Fitting a helical minibinder to ribosomal protein eL22

How can a small protein grip a surface where oily side chains lie next to charged ones? Covering the nonpolar groups releases water and favors association, but covering a charge carries a cost unless a partner is there to meet it. That was the problem posed by our target, the large ribosomal subunit protein eL22 from Plasmodiophoridae, and we approached it with a 72-residue minibinder. All structures and binding outcomes here were predicted by computation, with no affinity measurements behind them.

The target sequence was: MAVTKRKTEKVPAGKKSAVKLSINCEVPVADGIFDMAAFETYLNERIKINGKTGVLGDNVVLSRDGKAVNVQCNIQFSKRYLKYLTQKFLKKHQLRDYIRVIADTKTSYKLKYFSIEKKEDEGK

The starting binder was: QNEESMPPRERLRRVQDRIKRYLAERKSKLRQKAASSGKAARRLAREIRRLDRMMIENLALARRLRREIANQ

The predicted pose of the binder on its target:
Amino acid sequence: MAVTKRKTEKVPAGKKSAVKLSINCEVPVADGIFDMAAFETYLNERIKINGKTGVLGDNVVLSRDGKAVNVQCNIQFSKRYLKYLTQKFLKKHQLRDYIRVIADTKTSYKLKYFSIEKKEDEGK
Amino acid sequence: QNEESMPPRERLRRVQDRIKRYLAERKSKLRQKAASSGKAARRLAREIRRLDRMMIENLALARRLRREIANQ
């Protein structure tokens, strides 16, 4: 029972957890500059499963509602990987200068515009 | 001034139309700049910077209008 407890185990569990991730795209979609259907298609084509893209099968299920894209998977799929793919999509569509991908919850991101801190409504 | 007196939803729609137009124009100018050099590229860079300011202004206005509508 002699166990050193600070970092008790480092075994990388090659676990398949039922992970549900999401990206809230509400604001740029409402402004008409972000195409949810194109984004979902991009994810479907670019997510790699065992080194292969374009075939998600039952391992990753993409869905969208009017505001968010949801990724439900039973294989190893990191939140950071989702951020990476989203940033590449933004770059491809030349939105990277306006839109950031920000952590919202432990399992979600939100698309937000860069800090727009102007006092334009006061004058001029 | 006429835009200021519009209902917030109508104002927001107009702002969103401008945002879409400016973004499309910016994408076009970015392509033109990538295919150019010298003074033409510098002129396009200035035009892109102007579009960026207009984009930022209208994105901020859209944000304010959405908050106003949400508070109704």

Much of the target site lay in loops, which carried Gly32, Ile33, Gln94, Leu95, Asp97, Tyr98 and Ile116. Helices supplied Val27, Ala30, Asp31 and His93, and a strand supplied Tyr113. The binder presented two helices to this surface. Its first ran past the target's Asp31 and Ile33 toward Gln94, while its second lay across Tyr98, Tyr113 and Ile116 and also reached Asp31. In each round, a script altered the working design, meaning the best so far, and the variant was compared with it. Every substitution was in the binder.

Round 1. We began with M55Y, on the binder's second helix, where methionine rested against the target's Tyr98. The modelled interface deteriorated sharply, and the starting sequence remained the working design. The variant could not be placed reliably on the target, so its contacts were unknown. Two aromatic rings can pair well, but they need room and a suitable angle. A rigid tyrosine probably could not follow the shape of Tyr98 as a flexible methionine did.

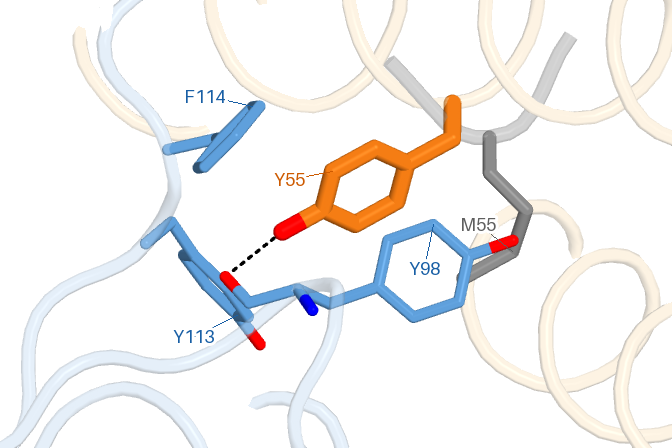
M55Y is shown with the target's Tyr98, Tyr113 and Phe114, with the old side chain in gray, the new one in orange and target residues in blue, as in all the close-ups. Dashes in these pictures mark polar contacts in a single prediction; the text goes by what most predictions agree on, which may be fewer bonds.

Round 2. R63M replaced an arginine farther along the second helix that had no consistent contact with the target. The modelled interface improved, and this variant became the working design. The new methionine lay against the target's Tyr113. Methionine's pliable, sulfur-containing chain suits an aromatic surface, and the gain plausibly came from covering more of that ring without having to pull a charged group out of water.

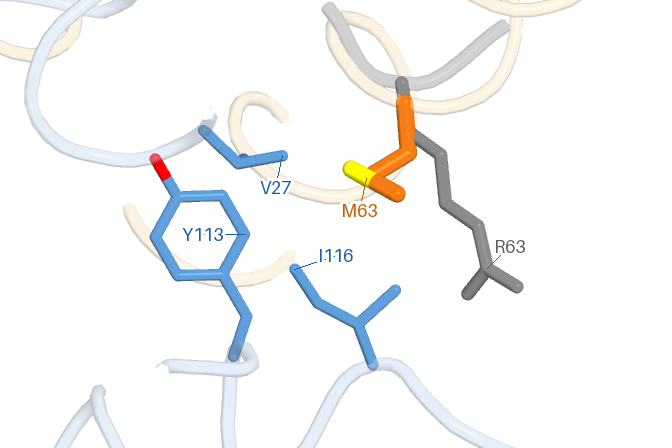
R63M is shown with the target's Val27, Tyr113 and Ile116.

Round 3. Q16T took us to the first helix. Here the binder's glutamine hydrogen-bonded to the backbone of the target's Ala30, and it both bonded to and leaned on Asp31. The substitution was expected to reduce affinity greatly and was discarded. No dependable arrangement of the complex emerged. Threonine can form hydrogen bonds too, but its hydroxyl sits close to its own backbone and probably could not span the distance that the glutamine amide did.

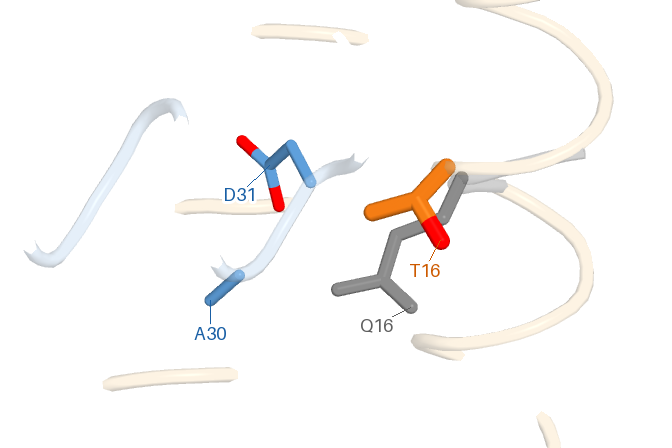
Q16T, overlaid on the earlier design's pose, is shown with the target's Ala30 and Asp31.

Round 4. M55K returned to the binder methionine that lay against the target's Tyr98. The result was a severe deterioration of the modelled interface, so Met55 stayed. The prediction left the binder's position unresolved. Lysine is long and flexible like methionine, but it ends in a charge that is costly to shield from water. Taken with the tyrosine result, this suggested that the position needed a side chain both adaptable and nonpolar.

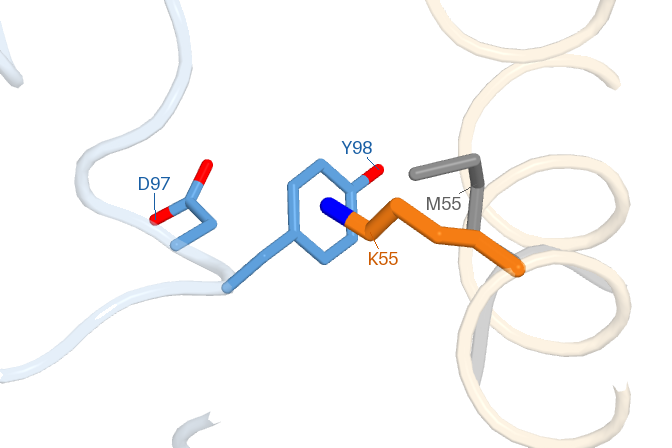
M55K, overlaid on the earlier design's pose, is shown with the target's Asp97 and Tyr98.

Round 5. With Q16H, an imidazole ring replaced the amide that bonded to the target's Asp31 and Ala30 backbone. A large reduction in affinity was expected, and the glutamine was retained. This variant also lacked a trustworthy placement. Histidine offers a hydrogen-bond donor, but holds it in a stiff ring, which may have been unable to address both target residues at once.

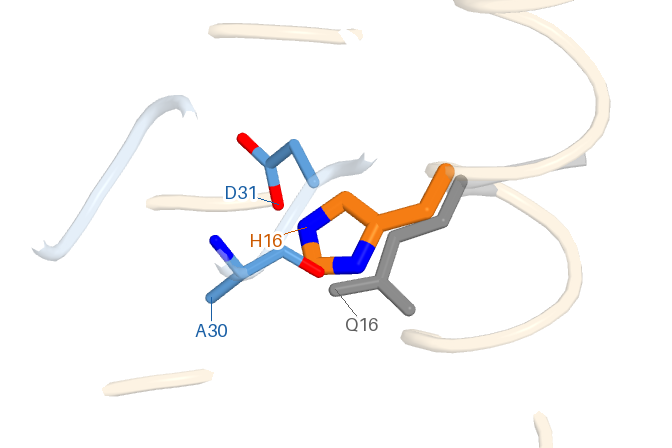
Q16H, overlaid on the earlier design's pose, is shown with the target's Ala30 and Asp31.

Round 6. A62N enlarged a small residue on the binder's second helix that only grazed the target's Asp31. The modelled interface deteriorated badly, and we kept the alanine. With no credible complex to inspect, the cause remained uncertain. Asparagine may have crowded the approach to Asp31, and it is also much less favorable in a helix. A residue with so little contact could still have mattered by leaving space.

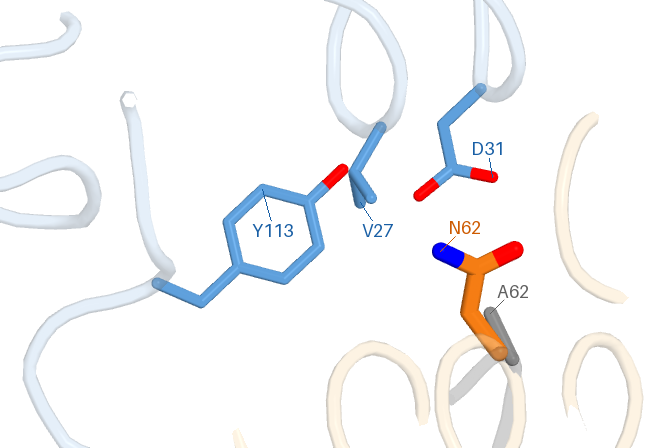
A62N, overlaid on the earlier design's pose, is shown with the target's Val27, Asp31 and Tyr113.

Round 7. I19F exchanged one hydrophobic residue for another on the first helix, where the binder's isoleucine sat against the target's Ile33. Affinity was expected to fall steeply, and the working design stood. The model found no convincing way to seat the variant. Since phenylalanine preserved the nonpolar character, shape was the likelier difficulty, with a broad, flat ring entering space that had held a smaller aliphatic group.

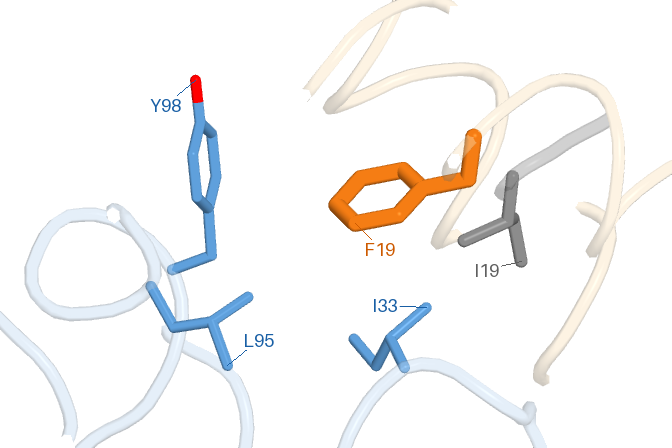
I19F is shown with the target's Ile33, Leu95 and Tyr98.

Round 8. L59E altered a second-helix leucine that nestled among the target's Tyr98, Tyr113 and Ile116. The modelled interface deteriorated greatly, so the substitution was dropped. No reliable binding geometry was obtained. Those target side chains formed a largely nonpolar surface, where a carboxylate would presumably have lost its water without finding a positive partner.

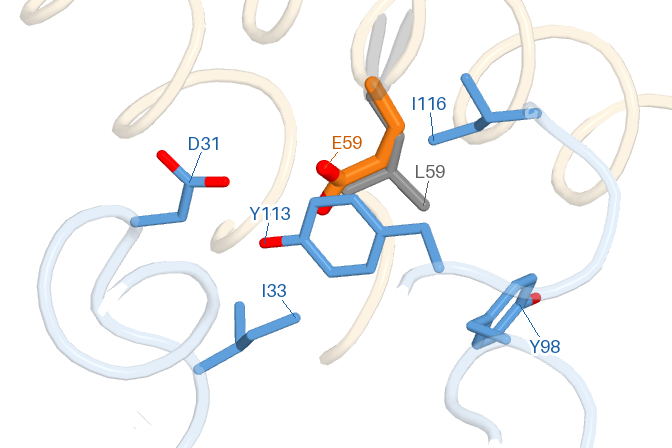
L59E, overlaid on the earlier design's pose, is shown with the target's Asp31, Ile33, Tyr98, Tyr113 and Ile116.

Round 9. Q16K put a positive charge in place of the binder glutamine that hydrogen-bonded to the target's Ala30 and Asp31. This was expected to reduce affinity drastically, and Gln16 stayed. The variant's placement was too uncertain to reveal any salt bridge. Threonine, histidine and lysine had now all fared poorly here, which suggested that the particular reach and geometry of the amide mattered more than simply offering Asp31 a donor or an opposite charge.

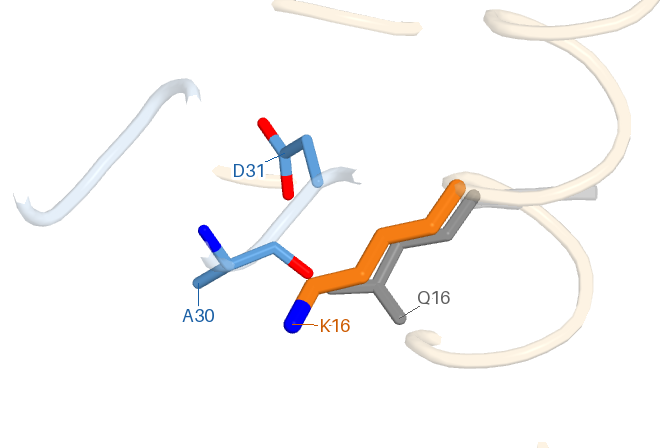
Q16K, overlaid on the earlier design's pose, is shown with the target's Ala30 and Asp31.

Round 10. R66E reversed the charge of a second-helix arginine that formed a salt bridge with the target's Asp31. A major deterioration of the modelled interface followed, and the arginine was kept. The complex could no longer be predicted with assurance. The simplest reading was electrostatic: an attraction had been removed, and a second carboxylate brought near the target's own.

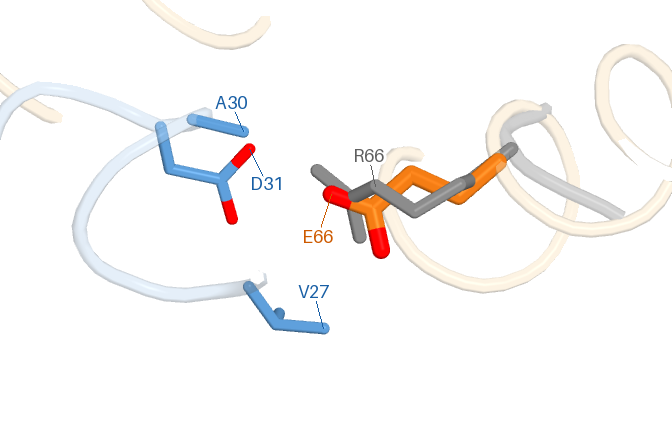
R66E, overlaid on the earlier design's pose, is shown with the target's Val27, Ala30 and Asp31.

Round 11. K20Y/D52E changed both binder helices. Lys20 on the first lay over the target's Gly32, and Asp52 on the second hydrogen-bonded to the target's Tyr98. Together the substitutions were expected to reduce affinity heavily, and neither was adopted. The variant had no well-defined position on the target. A bulky ring might have fitted poorly against the glycine loop, or a longer acid might have disturbed the bond to Tyr98, but this round could not separate the two.

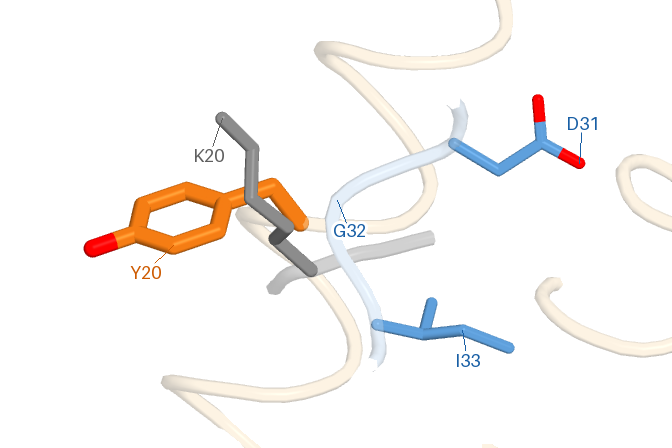
K20Y is shown with the target's Asp31, Gly32 and Ile33.

Round 12. D52E was then made alone, lengthening the binder's hydrogen-bond partner for the target's Tyr98 by one methylene. The modelled interface deteriorated sharply, so Asp52 remained. Glutamate still made the bond, but the binder's Lys27 lost contact with the target's Gln94, and its Leu59 lost contact with Tyr98. Keeping the bond with a longer side chain apparently shifted the surrounding fit. Because this substitution was so damaging by itself, the effect of K20Y remained unknown.

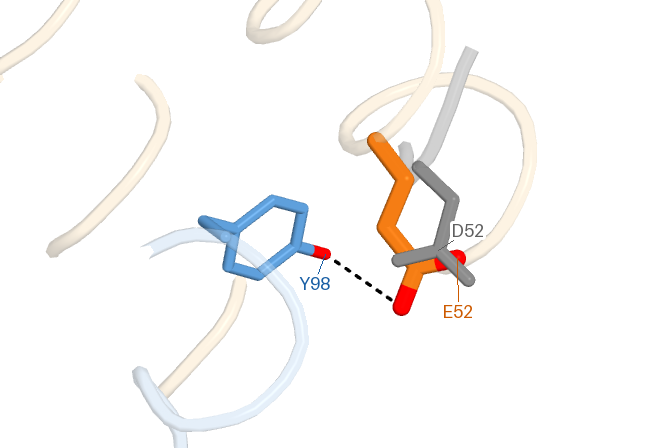
D52E is shown with the target's Tyr98.

Round 13. I56V trimmed a methyl group from a second-helix residue that, in the working design, only brushed the target's Ser115 and Ile116. The change was expected to reduce affinity, though less than the preceding substitution, and was not kept. Valine actually sat more closely against Ile116, so the contacts did not explain the loss.

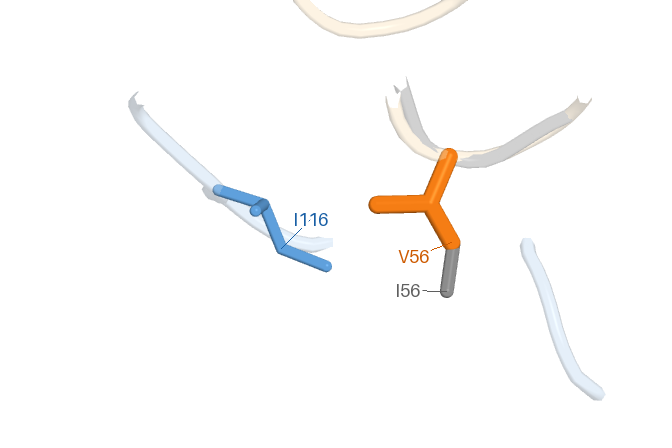
I56V, with the old binder overlaid on the new pose, is shown with the target's Ile116.

Round 14. L59I swapped in an isomer of the binder leucine that touched the target's Tyr98, Tyr113 and Ile116. The modelled interface deteriorated, and leucine stayed in the working design. Isoleucine reached the same target residues, so no missing partner accounted for the result. Its branch lies closer to the backbone, which may have made the fit less comfortable. Nonpolar character avoided the much larger penalty seen with glutamate, but shape seemed to count as well.

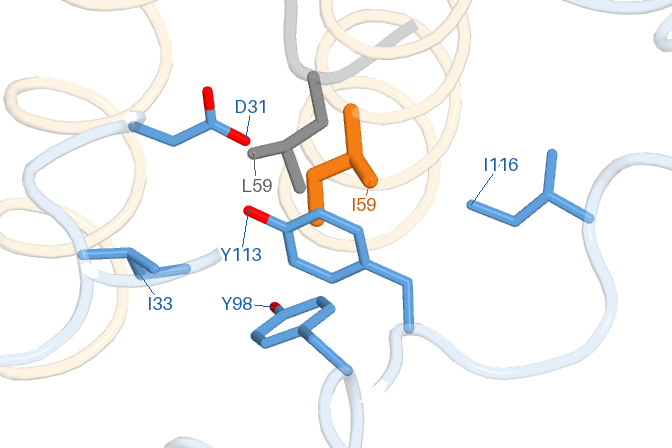
L59I is shown with the target's Asp31, Ile33, Tyr98, Tyr113 and Ile116.

Round 15. I19L made the reverse exchange on the first helix, at the binder isoleucine that rested on the target's Ile33. It was expected to enhance affinity, and it joined R63M in the working design. Leucine now lay against the target's Asp31 instead, a switch that did not obviously explain the gain. Leucine favors helices more than isoleucine does, and it may have settled this segment better while avoiding the bulk of phenylalanine.

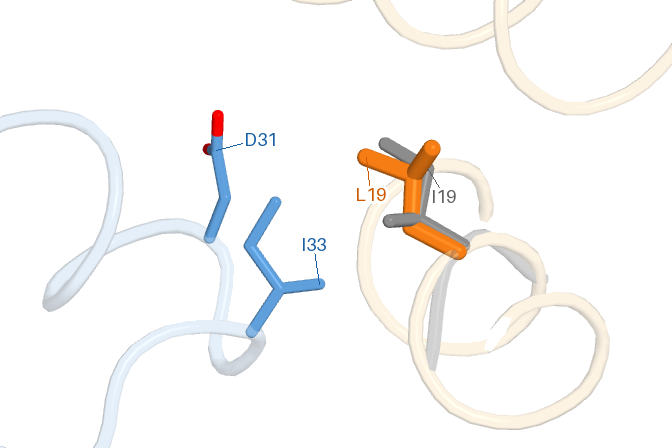
I19L, with the old binder overlaid on the new pose, is shown with the target's Asp31 and Ile33.

Round 16. D52P replaced the binder aspartate that hydrogen-bonded to the target's Tyr98 while sitting near the like charge of the target's Asp97. The modelled interface deteriorated severely, and the proline was rejected. It made only glancing contact with Tyr98. The binder's Arg26 also lost its hydrogen bond and packing with that tyrosine, and its Leu30 came away from the target's Gln94. Any relief of repulsion was apparently outweighed by the lost bonds and by proline's tendency to distort a helix. As with glutamate, the disturbance spread to the other helix.

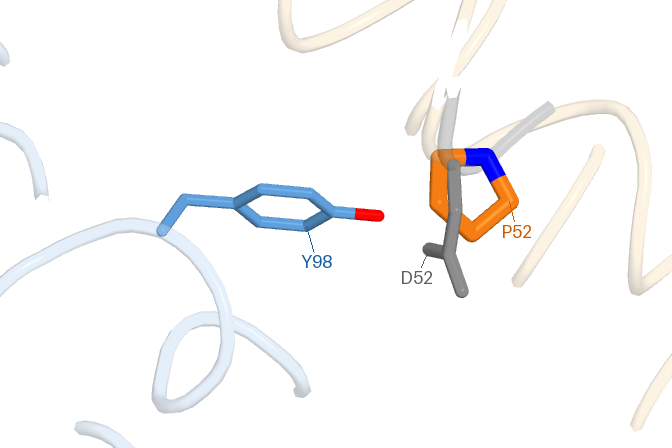
D52P is shown with the target's Tyr98.

Round 17. L19V/L23K changed neighboring turns of the binder's first helix, where Leu19 met the target's Asp31 and Leu23 lay against its Ile33 and Leu95. The pair was expected to reduce affinity greatly, so both leucines stayed. The model could not settle on a bound arrangement. A lysine charge facing aliphatic side chains was a plausible cause, but valine also shortened position 19, and neither substitution was tested alone.

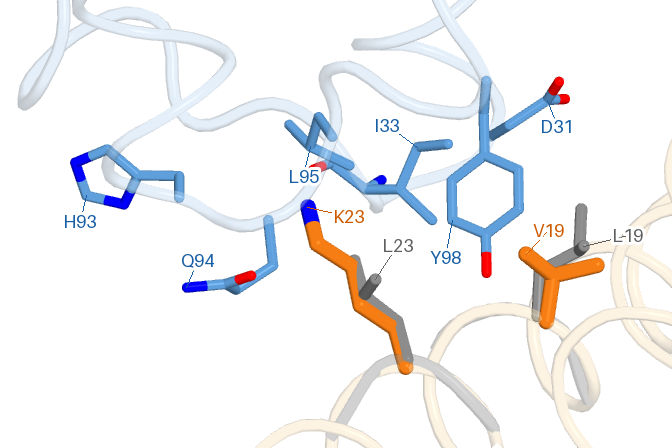
L19V/L23K, overlaid on the earlier design's pose, is shown with the target's Asp31, Ile33, His93, Gln94, Leu95 and Tyr98.

Round 18. K27R/L59M involved the binder's first-helix lysine, which leaned on the target's Gln94, and its second-helix leucine, which now touched Tyr98 and Tyr113. The modelled interface improved, and both substitutions entered the working design. Arginine kept the contact with Gln94 and added hydrogen bonds to that residue and to the backbone of the target's His93. Methionine maintained contact with both tyrosines. The guanidinium group's several donors seemed suited to this polar edge, and an unbranched chain may have adapted well to the rings, but the credit could not be divided.

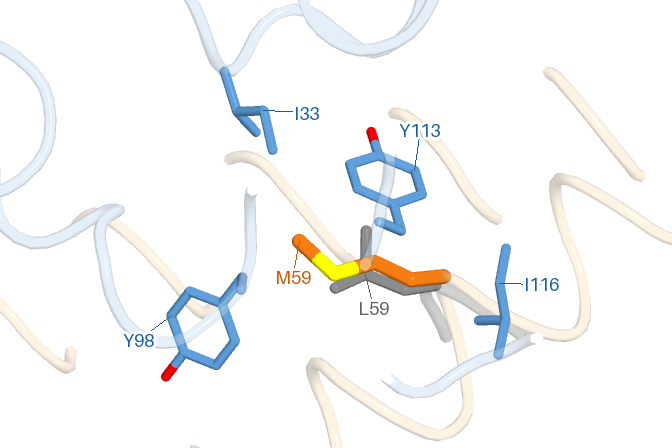
L59M is shown with the target's Ile33, Tyr98, Tyr113 and Ile116.

Round 19. L23M replaced the first-helix leucine that sat against the target's Ile33 and Leu95. A reduction in affinity was expected, and leucine was retained. Methionine touched Ile33 but not Leu95, while the binder's Leu19 gained contact with Ile33. The binder's Arg26 turned to the backbone of the target's His93 and Gln94, giving up its salt bridge to Asp97 and its hydrogen bond and packing with Tyr98. The new contacts apparently did not repay those losses, suggesting that leucine's branched shape helped hold this region in place.

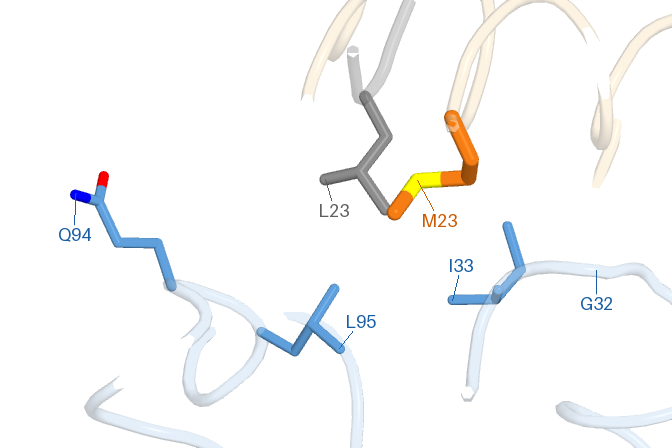
L23M is shown with the target's Gly32, Ile33, Gln94 and Leu95.

The best design overall came from round 18 and carried I19L/K27R/L59M/R63M. Its interface was predicted with confidence, and it was expected to have much greater affinity than the starting binder.

Its sequence was: QNEESMPPRERLRRVQDRLKRYLAERRSKLRQKAASSGKAARRLAREIRRLDRMMIENMALAMRLRREIANQ

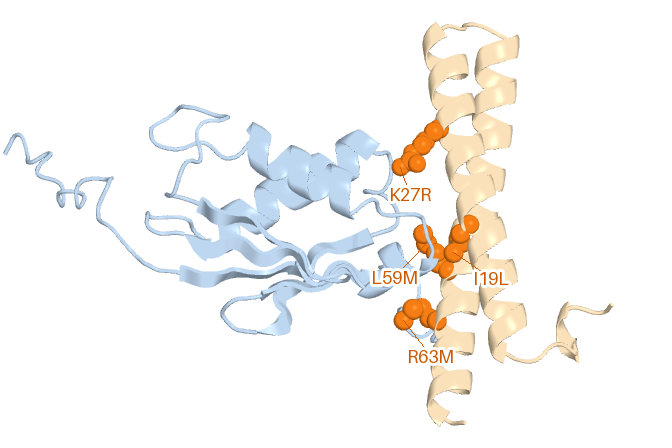
The whole final complex is shown with the target in pale blue, the binder in pale orange and the side chains that differ from the start as orange spheres.

So what did this target want from a binder? Over its tyrosines, the predictions favored flexible, nonpolar side chains: binder Met55 against Tyr98, Met63 against Tyr113, and Met59, adopted together with Arg27, against both. Beside them, the binder's Ile56 met Tyr98 and its Ala60 met Ile116. On the first helix, the predictions favored leucine at position 19, by the target's Asp31, and at position 23, against its Ile33 and Leu95.

Around that core, the predictions favored polar groups of the right reach. The binder's Gln16 and Arg66 engaged the target's Asp31, with Gln16 also bonding to the Ala30 backbone. Its short Asp52 bonded to Tyr98, its Arg26 joined Asp97 and Tyr98, and its Arg27 held Gln94 and the His93 backbone. The things to avoid, on these predictions, were charges at binder positions 55 and 59, aromatic rings at 19 and 55, an acid at 66, asparagine for the small Ala62, and a longer acid or proline at 52. Even conservative exchanges needed care, since a side chain could keep its own contacts and still weaken the modelled interface.